Biochemist: A tyrosine on one of the strands is the most distinctive residue of this site, which belongs to a bacterial tRNA-binding protein. The binder is a nanobody, numbered sequentially rather than by an antibody scheme.

The target sequence is: MASIDDFQALDIRAGTITASKDFPEAVKPAYQLWIDFGEALGQKKSSAQLTDLYTKEELIGKQVLAVVNFPDRQIAGFRSEVLVLGLYSENGVVLIQPDKQIYNGSKLG

The starting nanobody is: QVQLVESGGGLVQPGGSLRLSCAASGFLLSEHGMYWVRQAPGKGPEWLSHMGLSGKYKKYTDSVKGRFTISRDNAKNTLYLQMNSLKPDDTAVYYCVARVTLDGDFDYWGQGTQVTVSS

Co-folded model of the target and the binder:
Amino acid sequence: MASIDDFQALDIRAGTITASKDFPEAVKPAYQLWIDFGEALGQKKSSAQLTDLYTKEELIGKQVLAVVNFPDRQIAGFRSEVLVLGLYSENGVVLIQPDKQIYNGSKLG
Amino acid sequence: QVQLVESGGGLVQPGGSLRLSCAASGFLLSEHGMYWVRQAPGKGPEWLSHMGLSGKYKKYTDSVKGRFTISRDNAKNTLYLQMNSLKPDDTAVYYCVARVTLDGDFDYWGQGTQVTVSS
Repeated sequence: MASIDDFQALDIRAGTITASKDFPEAVKPAYQLWIDFGEALGQKKSSAQLTDLYTKEELIGKQVLAVVNFPDRQIAGFRSEVLVLGLYSENGVVLIQPDKQIYNGSKLG
Repeated sequence: QVQLVESGGGLVQPGGSLRLSCAASGFLLSEHGMYWVRQAPGKGPEWLSHMGLSGKYKKYTDSVKGRFTISRDNAKNTLYLQMNSLKPDDTAVYYCVARVTLDGDFDYWGQGTQVTVSS
């Protein structure tokens, strides 16, 4: 059973994708993303397996939710700094987004 | 507690067929994106195929399209890779992979099964 402390241990923020690139070195199909989380957190990078439902171009400008408080990870030589969140669907991963535009860096509660 | 166990590999002649199995325990494979990946001697890992949650969405890399078929049996919690028209270039260790996070850092991997295609 999860507790309130478990929920509070994850730092989840909204951010806006500012750049997206193909990630051919990744073992599984993925994009490299650059995401603006506002002034305090700054720009962060993530590997994300979003190639089934999204083009890299359509991702630019989208807001996403990400866990920002994991240690950085190296994925095929790329430093992945945040974990972008999504839902598994029949046809691929669907991003989780704020329902309305929100300031970058806004915290999930 | 979470485990993926591949089986069905072996030695086969060019043009032959093999069916690989991947038995999952500790989780339901129907709740994860499932992948087949292979690693040939001296090469990096190569993504081959993946299957969506319902089992209807299937995608293949070009080099295996038309020859390999991904499938599953939910009652047995087992993923399959049917490999036909095998070529020497298909020689590799074959891995079953379950996606846990979108960045791929926390995925579950099996130990692999060796497939050798040689005359």

Structural biologist: The structures and binding effects are all predictions, and they may be mistaken. Each trial makes its replacements in the incumbent, the best design so far, and is compared with it.

Biochemist: What do the binder replacements Tyr57His in CDR2 and Asp107Asn in CDR3 do?

Structural biologist: The variant is less likely to bind, by the model, so the starting design stays. Neither is placed reliably on the target, which leaves no contacts to explain the difference.

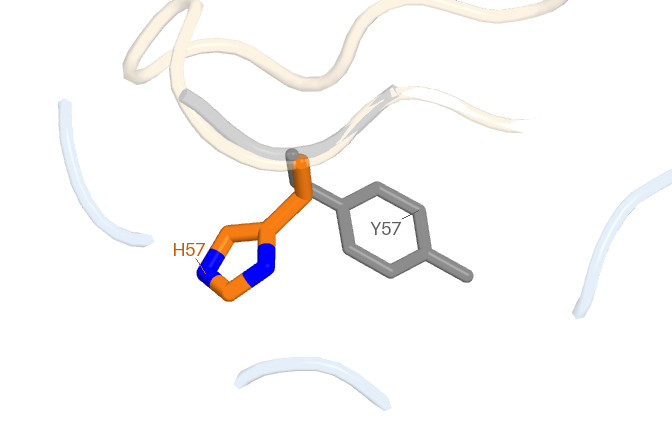
Tyr57His, with the old binder laid onto the new pose and no target residue near enough to draw; close-ups show old side chains gray, new ones orange and target residues blue. Throughout, dashed lines are the polar contacts of just the one model drawn; only those that persist from model to model count as bonds in the text.

Biochemist: And Leu102Arg, in CDR3?

Structural biologist: Predicted affinity falls, and the replacement is dropped. It puts a positive charge where a hydrophobic side chain was, but the binder's placement is too uncertain to say what that charge meets.

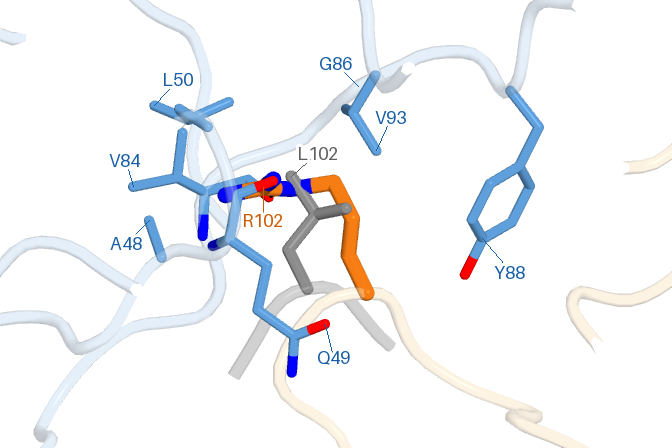
Leu102Arg, with target residues including Gln49, Val84, Gly86 and Val93.

Biochemist: What about Gly52Tyr in CDR2 together with Leu102Phe?

Structural biologist: The prediction is about level, so the incumbent stays. Both add aromatic bulk, and the model still cannot settle on a pose.

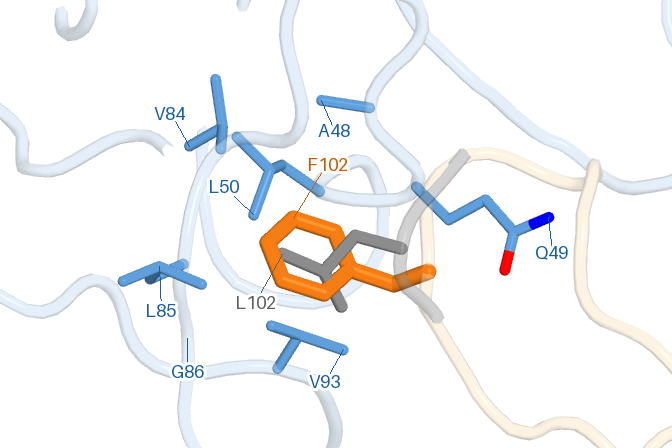
Leu102Phe, with target residues including Val84, Leu85, Gly86 and Val93.

Biochemist: How does Asp107Ser fare alone?

Structural biologist: It is predicted to be harmful and is set aside. Serine is smaller and uncharged, so the acid may matter, though no dependable structure shows why.

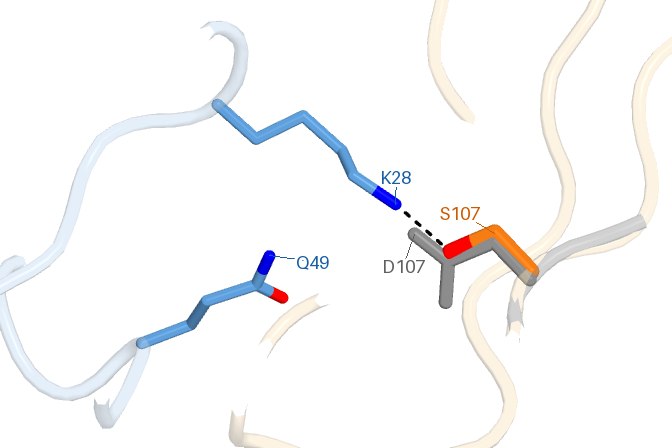
Asp107Ser, with target Lys28 and Gln49.

Biochemist: Suppose Tyr57His is paired with Asp107Trp.

Structural biologist: That pair comes out behind in the prediction and is not kept. The pose remains unresolved, and this trial cannot divide the cost between the two.

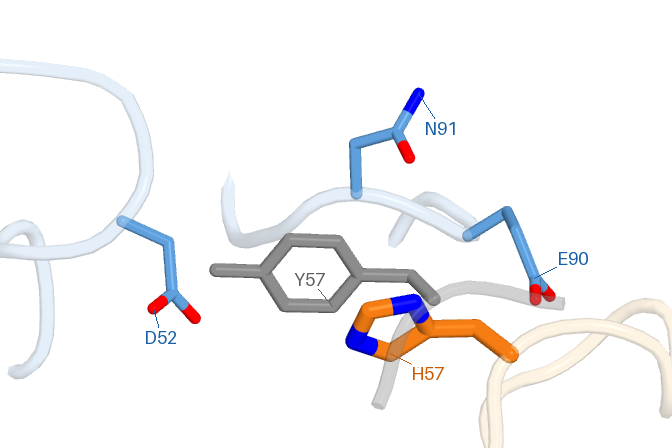
Tyr57His, with target Asp52, Glu90 and Asn91.

Biochemist: What of Leu102Met and Gly104Pro, both in CDR3?

Structural biologist: Predicted affinity is essentially unchanged, and neither is adopted. Methionine stays hydrophobic and proline restricts the backbone, but no trustworthy interface emerges.

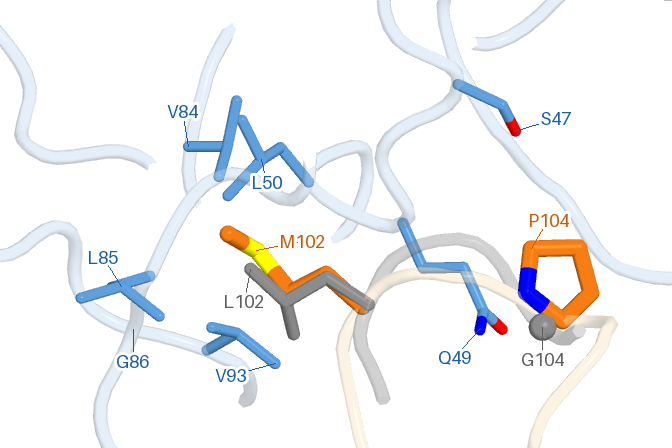
Leu102Met and Gly104Pro, with target residues including Ser47, Gln49, Val84 and Val93.

Biochemist: Does Val100Thr, in the same loop, make a difference?

Structural biologist: It is predicted to be harmless, with no gain to carry forward. Threonine keeps valine's branched shape and adds a hydroxyl, and the binding geometry stays unclear.

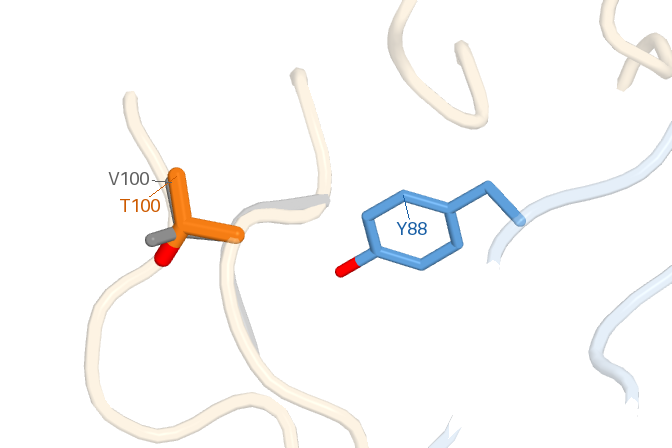
Val100Thr, with target Tyr88.

Biochemist: And Ser54Asp in CDR2?

Structural biologist: The variant is about as likely to bind as the incumbent, by the model, so serine stays. With the placement in doubt, no partner can be assigned to the new charge.

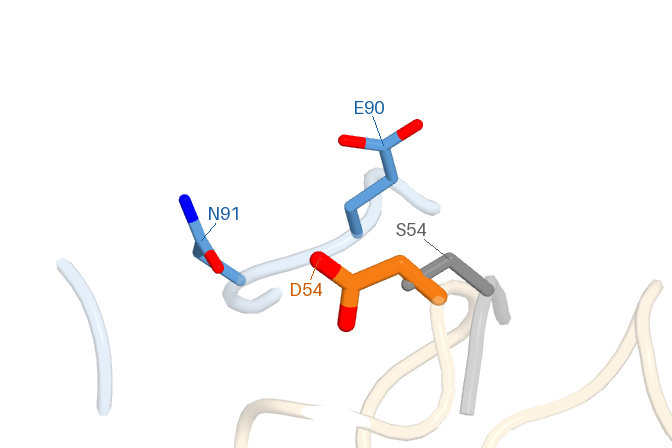
Ser54Asp, with target Glu90 and Asn91.

Biochemist: What does Asp107Trp do by itself?

Structural biologist: It is predicted to bind more weakly and is discarded. There is again no reliable pose, but this replacement evidently carries a cost without any help from Tyr57His.

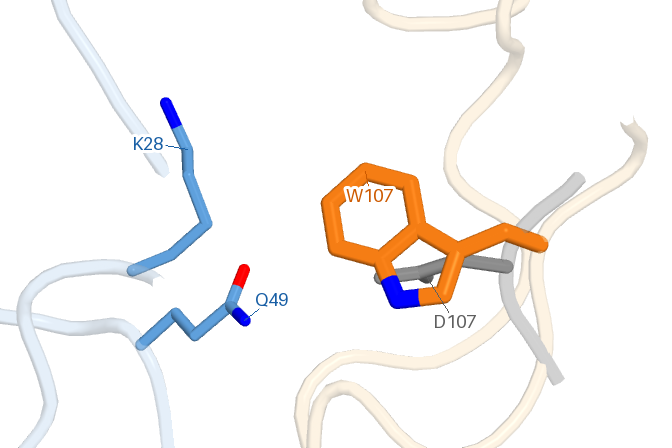
Asp107Trp, with target Lys28 and Gln49.

Biochemist: What happens with Asp103Glu and Gly104Glu, side by side in CDR3?

Structural biologist: Predicted affinity rises sharply, and this becomes the incumbent, with a well-defined pose. Binder Glu103 forms a salt bridge with target Arg73, hydrogen bonds to Ser80 and to the side chain and backbone of Ser47, and lies against Ile75. Binder Glu104 rests on target Ala26, Val27 and Ile75 and hydrogen bonds to the backbone of Val27 and Lys28.

Biochemist: Why would glutamate suit these places?

Structural biologist: It reaches farther than aspartate, and its methylene groups can cover hydrophobic surface while its tip accepts hydrogen bonds. Glycine has no side chain to do either. That is a plausible reading, but the replacements arrive together, so neither can take the credit alone.

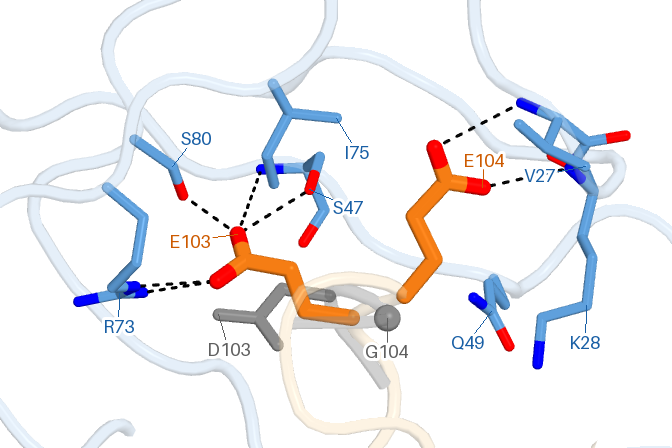
Asp103Glu and Gly104Glu, with target residues including Val27, Lys28, Ser47, Arg73, Ile75 and Ser80.

Biochemist: How about Leu53Phe in CDR2 with Asp107His?

Structural biologist: The variant is predicted to bind more weakly, so the incumbent holds. Binder Leu53 sits against target Tyr88, whereas phenylalanine meets Ser89. Binder Asp107 has a salt bridge with target Lys28, while histidine only grazes Gln49. Binder Tyr57 also loses its hydrogen bond to target Asp52. Losing the charge pair may contribute, which would fit the predicted setbacks with asparagine, serine and tryptophan at 107, although those lack reliable poses.

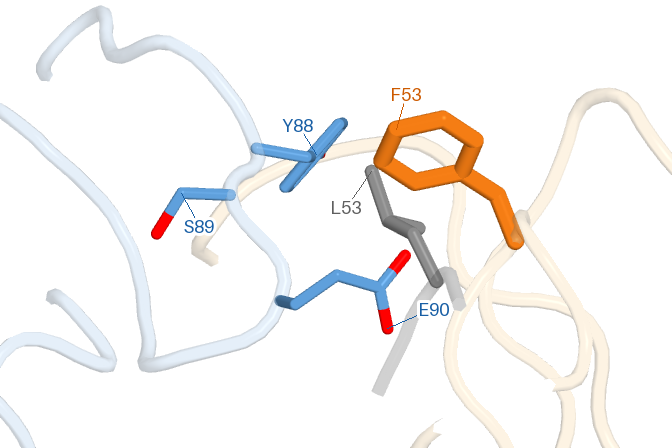
Leu53Phe, with target Tyr88, Ser89 and Glu90.

Biochemist: Where do Arg99Leu and Phe106Val, both in CDR3, leave things?

Structural biologist: Far behind in the prediction, and both are dropped. Leucine keeps binder Arg99's contact with target Tyr88 and adds one with Lys28. Binder Phe106, however, nestles against target Phe70, Arg73 and Leu83, and valine makes no lasting contact. A broad ring suits that aromatic and aliphatic surface, so its removal is the likelier cause, though it is not isolated. New contacts elsewhere, such as binder Leu102 with target Ala48, do not compensate.

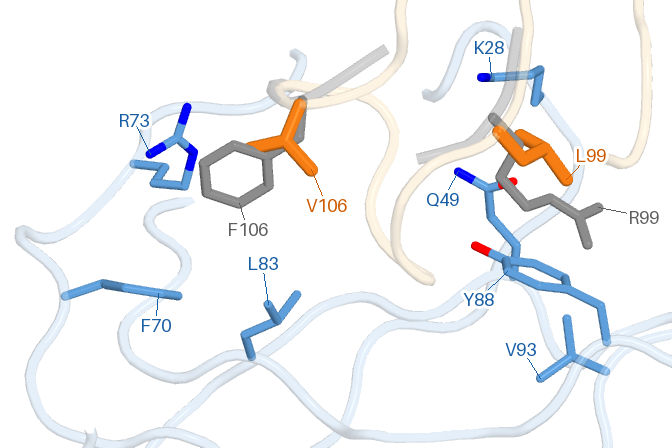
Arg99Leu and Phe106Val, with target residues including Lys28, Phe70, Arg73, Leu83 and Tyr88.

Biochemist: What about Tyr35Pro in CDR1 and Val100Leu in CDR3?

Structural biologist: Together they are predicted to be very harmful, and the incumbent remains. Binder Tyr35 leans on target Lys28, which proline hardly reaches. The backbone of binder Val100 hydrogen bonds to target Tyr88, but leucine there just brushes the tyrosine. Binder Leu53 picks up contacts with target Ser89 and Glu90, while binder Tyr57 loses its bond to target Asp52. Proline may distort the local backbone, or leucine may shift the loop; the trial cannot separate them.

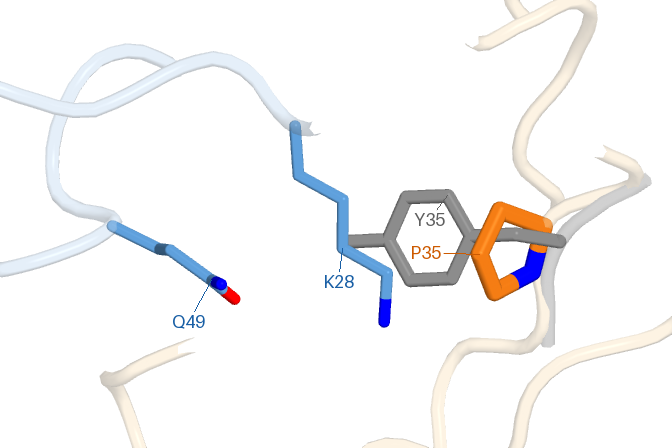
Tyr35Pro, with target Lys28 and Gln49.

Biochemist: And Gly33Leu alone, in CDR1?

Structural biologist: This one is more likely to bind, by the model, and becomes the incumbent. Glycine has no consistent contact, whereas leucine fits against target Tyr88 and Gly92, probably filling a gap beside the ring. The surroundings adjust too. Binder His50 now touches and hydrogen bonds to target Asp52, and binder Leu53 meets target Ser89. In exchange, binder Lys59 loses its salt bridge to Asp52, and binder Glu103 its bond to the backbone of target Ser47.

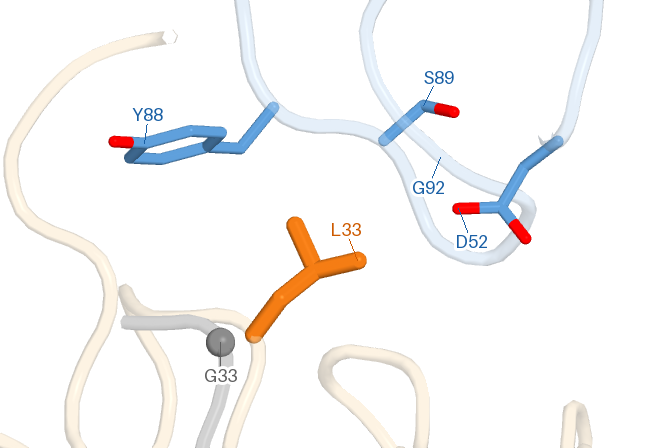
Gly33Leu, with target Asp52, Tyr88, Ser89 and Gly92.

Biochemist: What follows from Arg99Gln and Asp105Ala in CDR3?

Structural biologist: The design is predicted to bind much more tightly and takes over as incumbent. Like the arginine, binder Gln99 hydrogen bonds to target Gln49 and lies against it and Tyr88, but the bond to Gln49's backbone and the one from its own backbone to Tyr88 disappear. Alanine keeps binder Asp105's contacts with target Arg73 and Ile75. Binder Asp107 gains packing with target Lys28, while the backbones of binder Leu53, Lys56 and Tyr57 lose their bonds to target Glu90.

Biochemist: How does that add up?

Structural biologist: The contacts alone do not account for it. Glutamine might relieve repulsion from target Lys28, and alanine might avoid burying an acid against Ile75. Both are inferences, and neither replacement is tried separately.

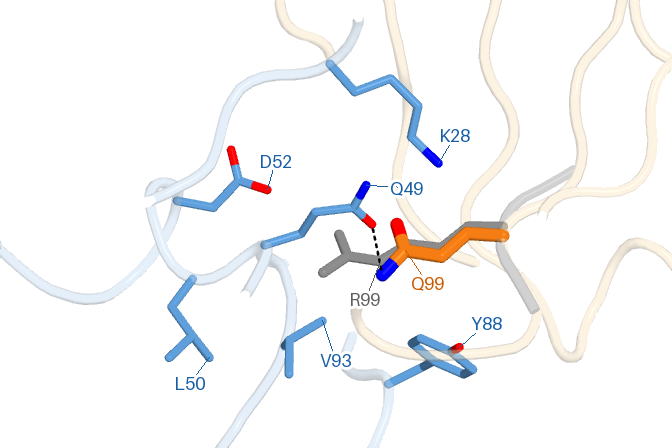
Arg99Gln, with target residues including Lys28, Gln49, Asp52 and Tyr88.

Biochemist: And Thr101Ile with Glu103Val, in that same loop?

Structural biologist: Predicted affinity falls steeply, and neither is kept. Isoleucine preserves binder Thr101's contact with target Leu83 and its backbone bond to Tyr88. Valine at 103 touches only Leu83, giving up the salt bridge to target Arg73, the bonds to Ser47 and Ser80, and the contact with Ile75. Binder Leu102 gains a backbone bond to target Gln49 but leaves Gly86, binder Glu104 leaves Ala26, and binder Ala105 leaves Ile75. Losing the glutamate's polar network is the likeliest explanation, though isoleucine may share the blame.

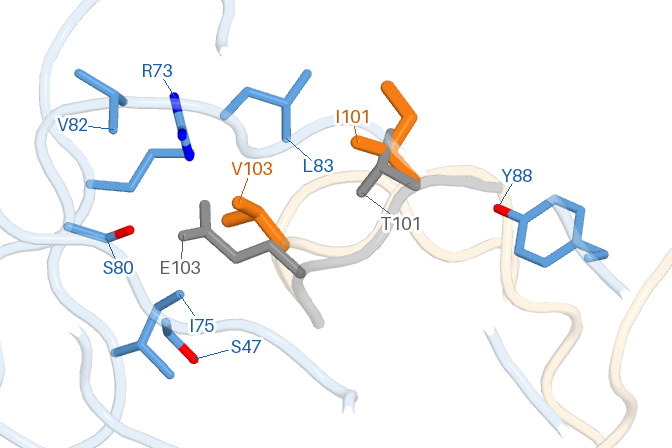
Glu103Val and Thr101Ile, with target residues including Ser47, Arg73, Ser80, Leu83 and Tyr88.

Biochemist: Which design is best overall?

Structural biologist: The one carrying Gly33Leu, Arg99Gln, Asp103Glu, Gly104Glu and Asp105Ala. It comes out far ahead of the start in the prediction, with a confidently modelled interface.

Its sequence is: QVQLVESGGGLVQPGGSLRLSCAASGFLLSEHLMYWVRQAPGKGPEWLSHMGLSGKYKKYTDSVKGRFTISRDNAKNTLYLQMNSLKPDDTAVYYCVAQVTLEEAFDYWGQGTQVTVSS

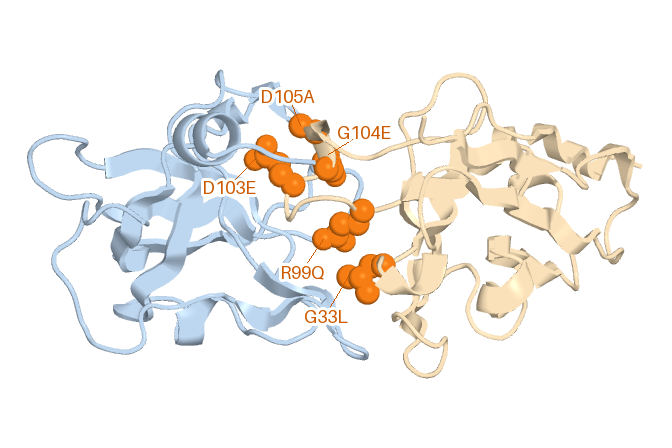
The whole final complex, with the target pale blue, the binder pale orange and the side chains that differ from the start as orange spheres.

Biochemist: So what does this target want from a binder?

Structural biologist: The predictions favor a CDR3 that combines well-placed acids with hydrophobic side chains. Binder Glu103 reaches target Arg73, Ser47 and Ser80, Glu104 reaches the backbone of target Val27 and Lys28, and Asp107 pairs with Lys28. Among them, binder Leu102 covers target Val84, Leu85, Gly86 and Val93, and the ring of Phe106 covers target Phe70, Arg73 and Leu83. Neutral glutamine at 99 and small alanine at 105 are favored as a pair.

Target Tyr88 is the other focus, flanked by binder Leu33, Leu53 and Gln99 and hydrogen bonded to the backbone at 100 and 101. Around this core, binder His50 and Tyr57 bond to target Asp52, Ser54 bonds to target Glu90, and Tyr35 supports target Lys28. Framework Val37, Pro45 and Trp47 add contacts with target Val27 and Pro29, though no trial varies them.

Biochemist: And what should be avoided?

Structural biologist: The predictions argue against removing the acid at binder position 107 or putting arginine at 102. With less certainty, since each comes paired with another replacement, they also disfavor valine at 103 or 106, proline at 35 and leucine at 100.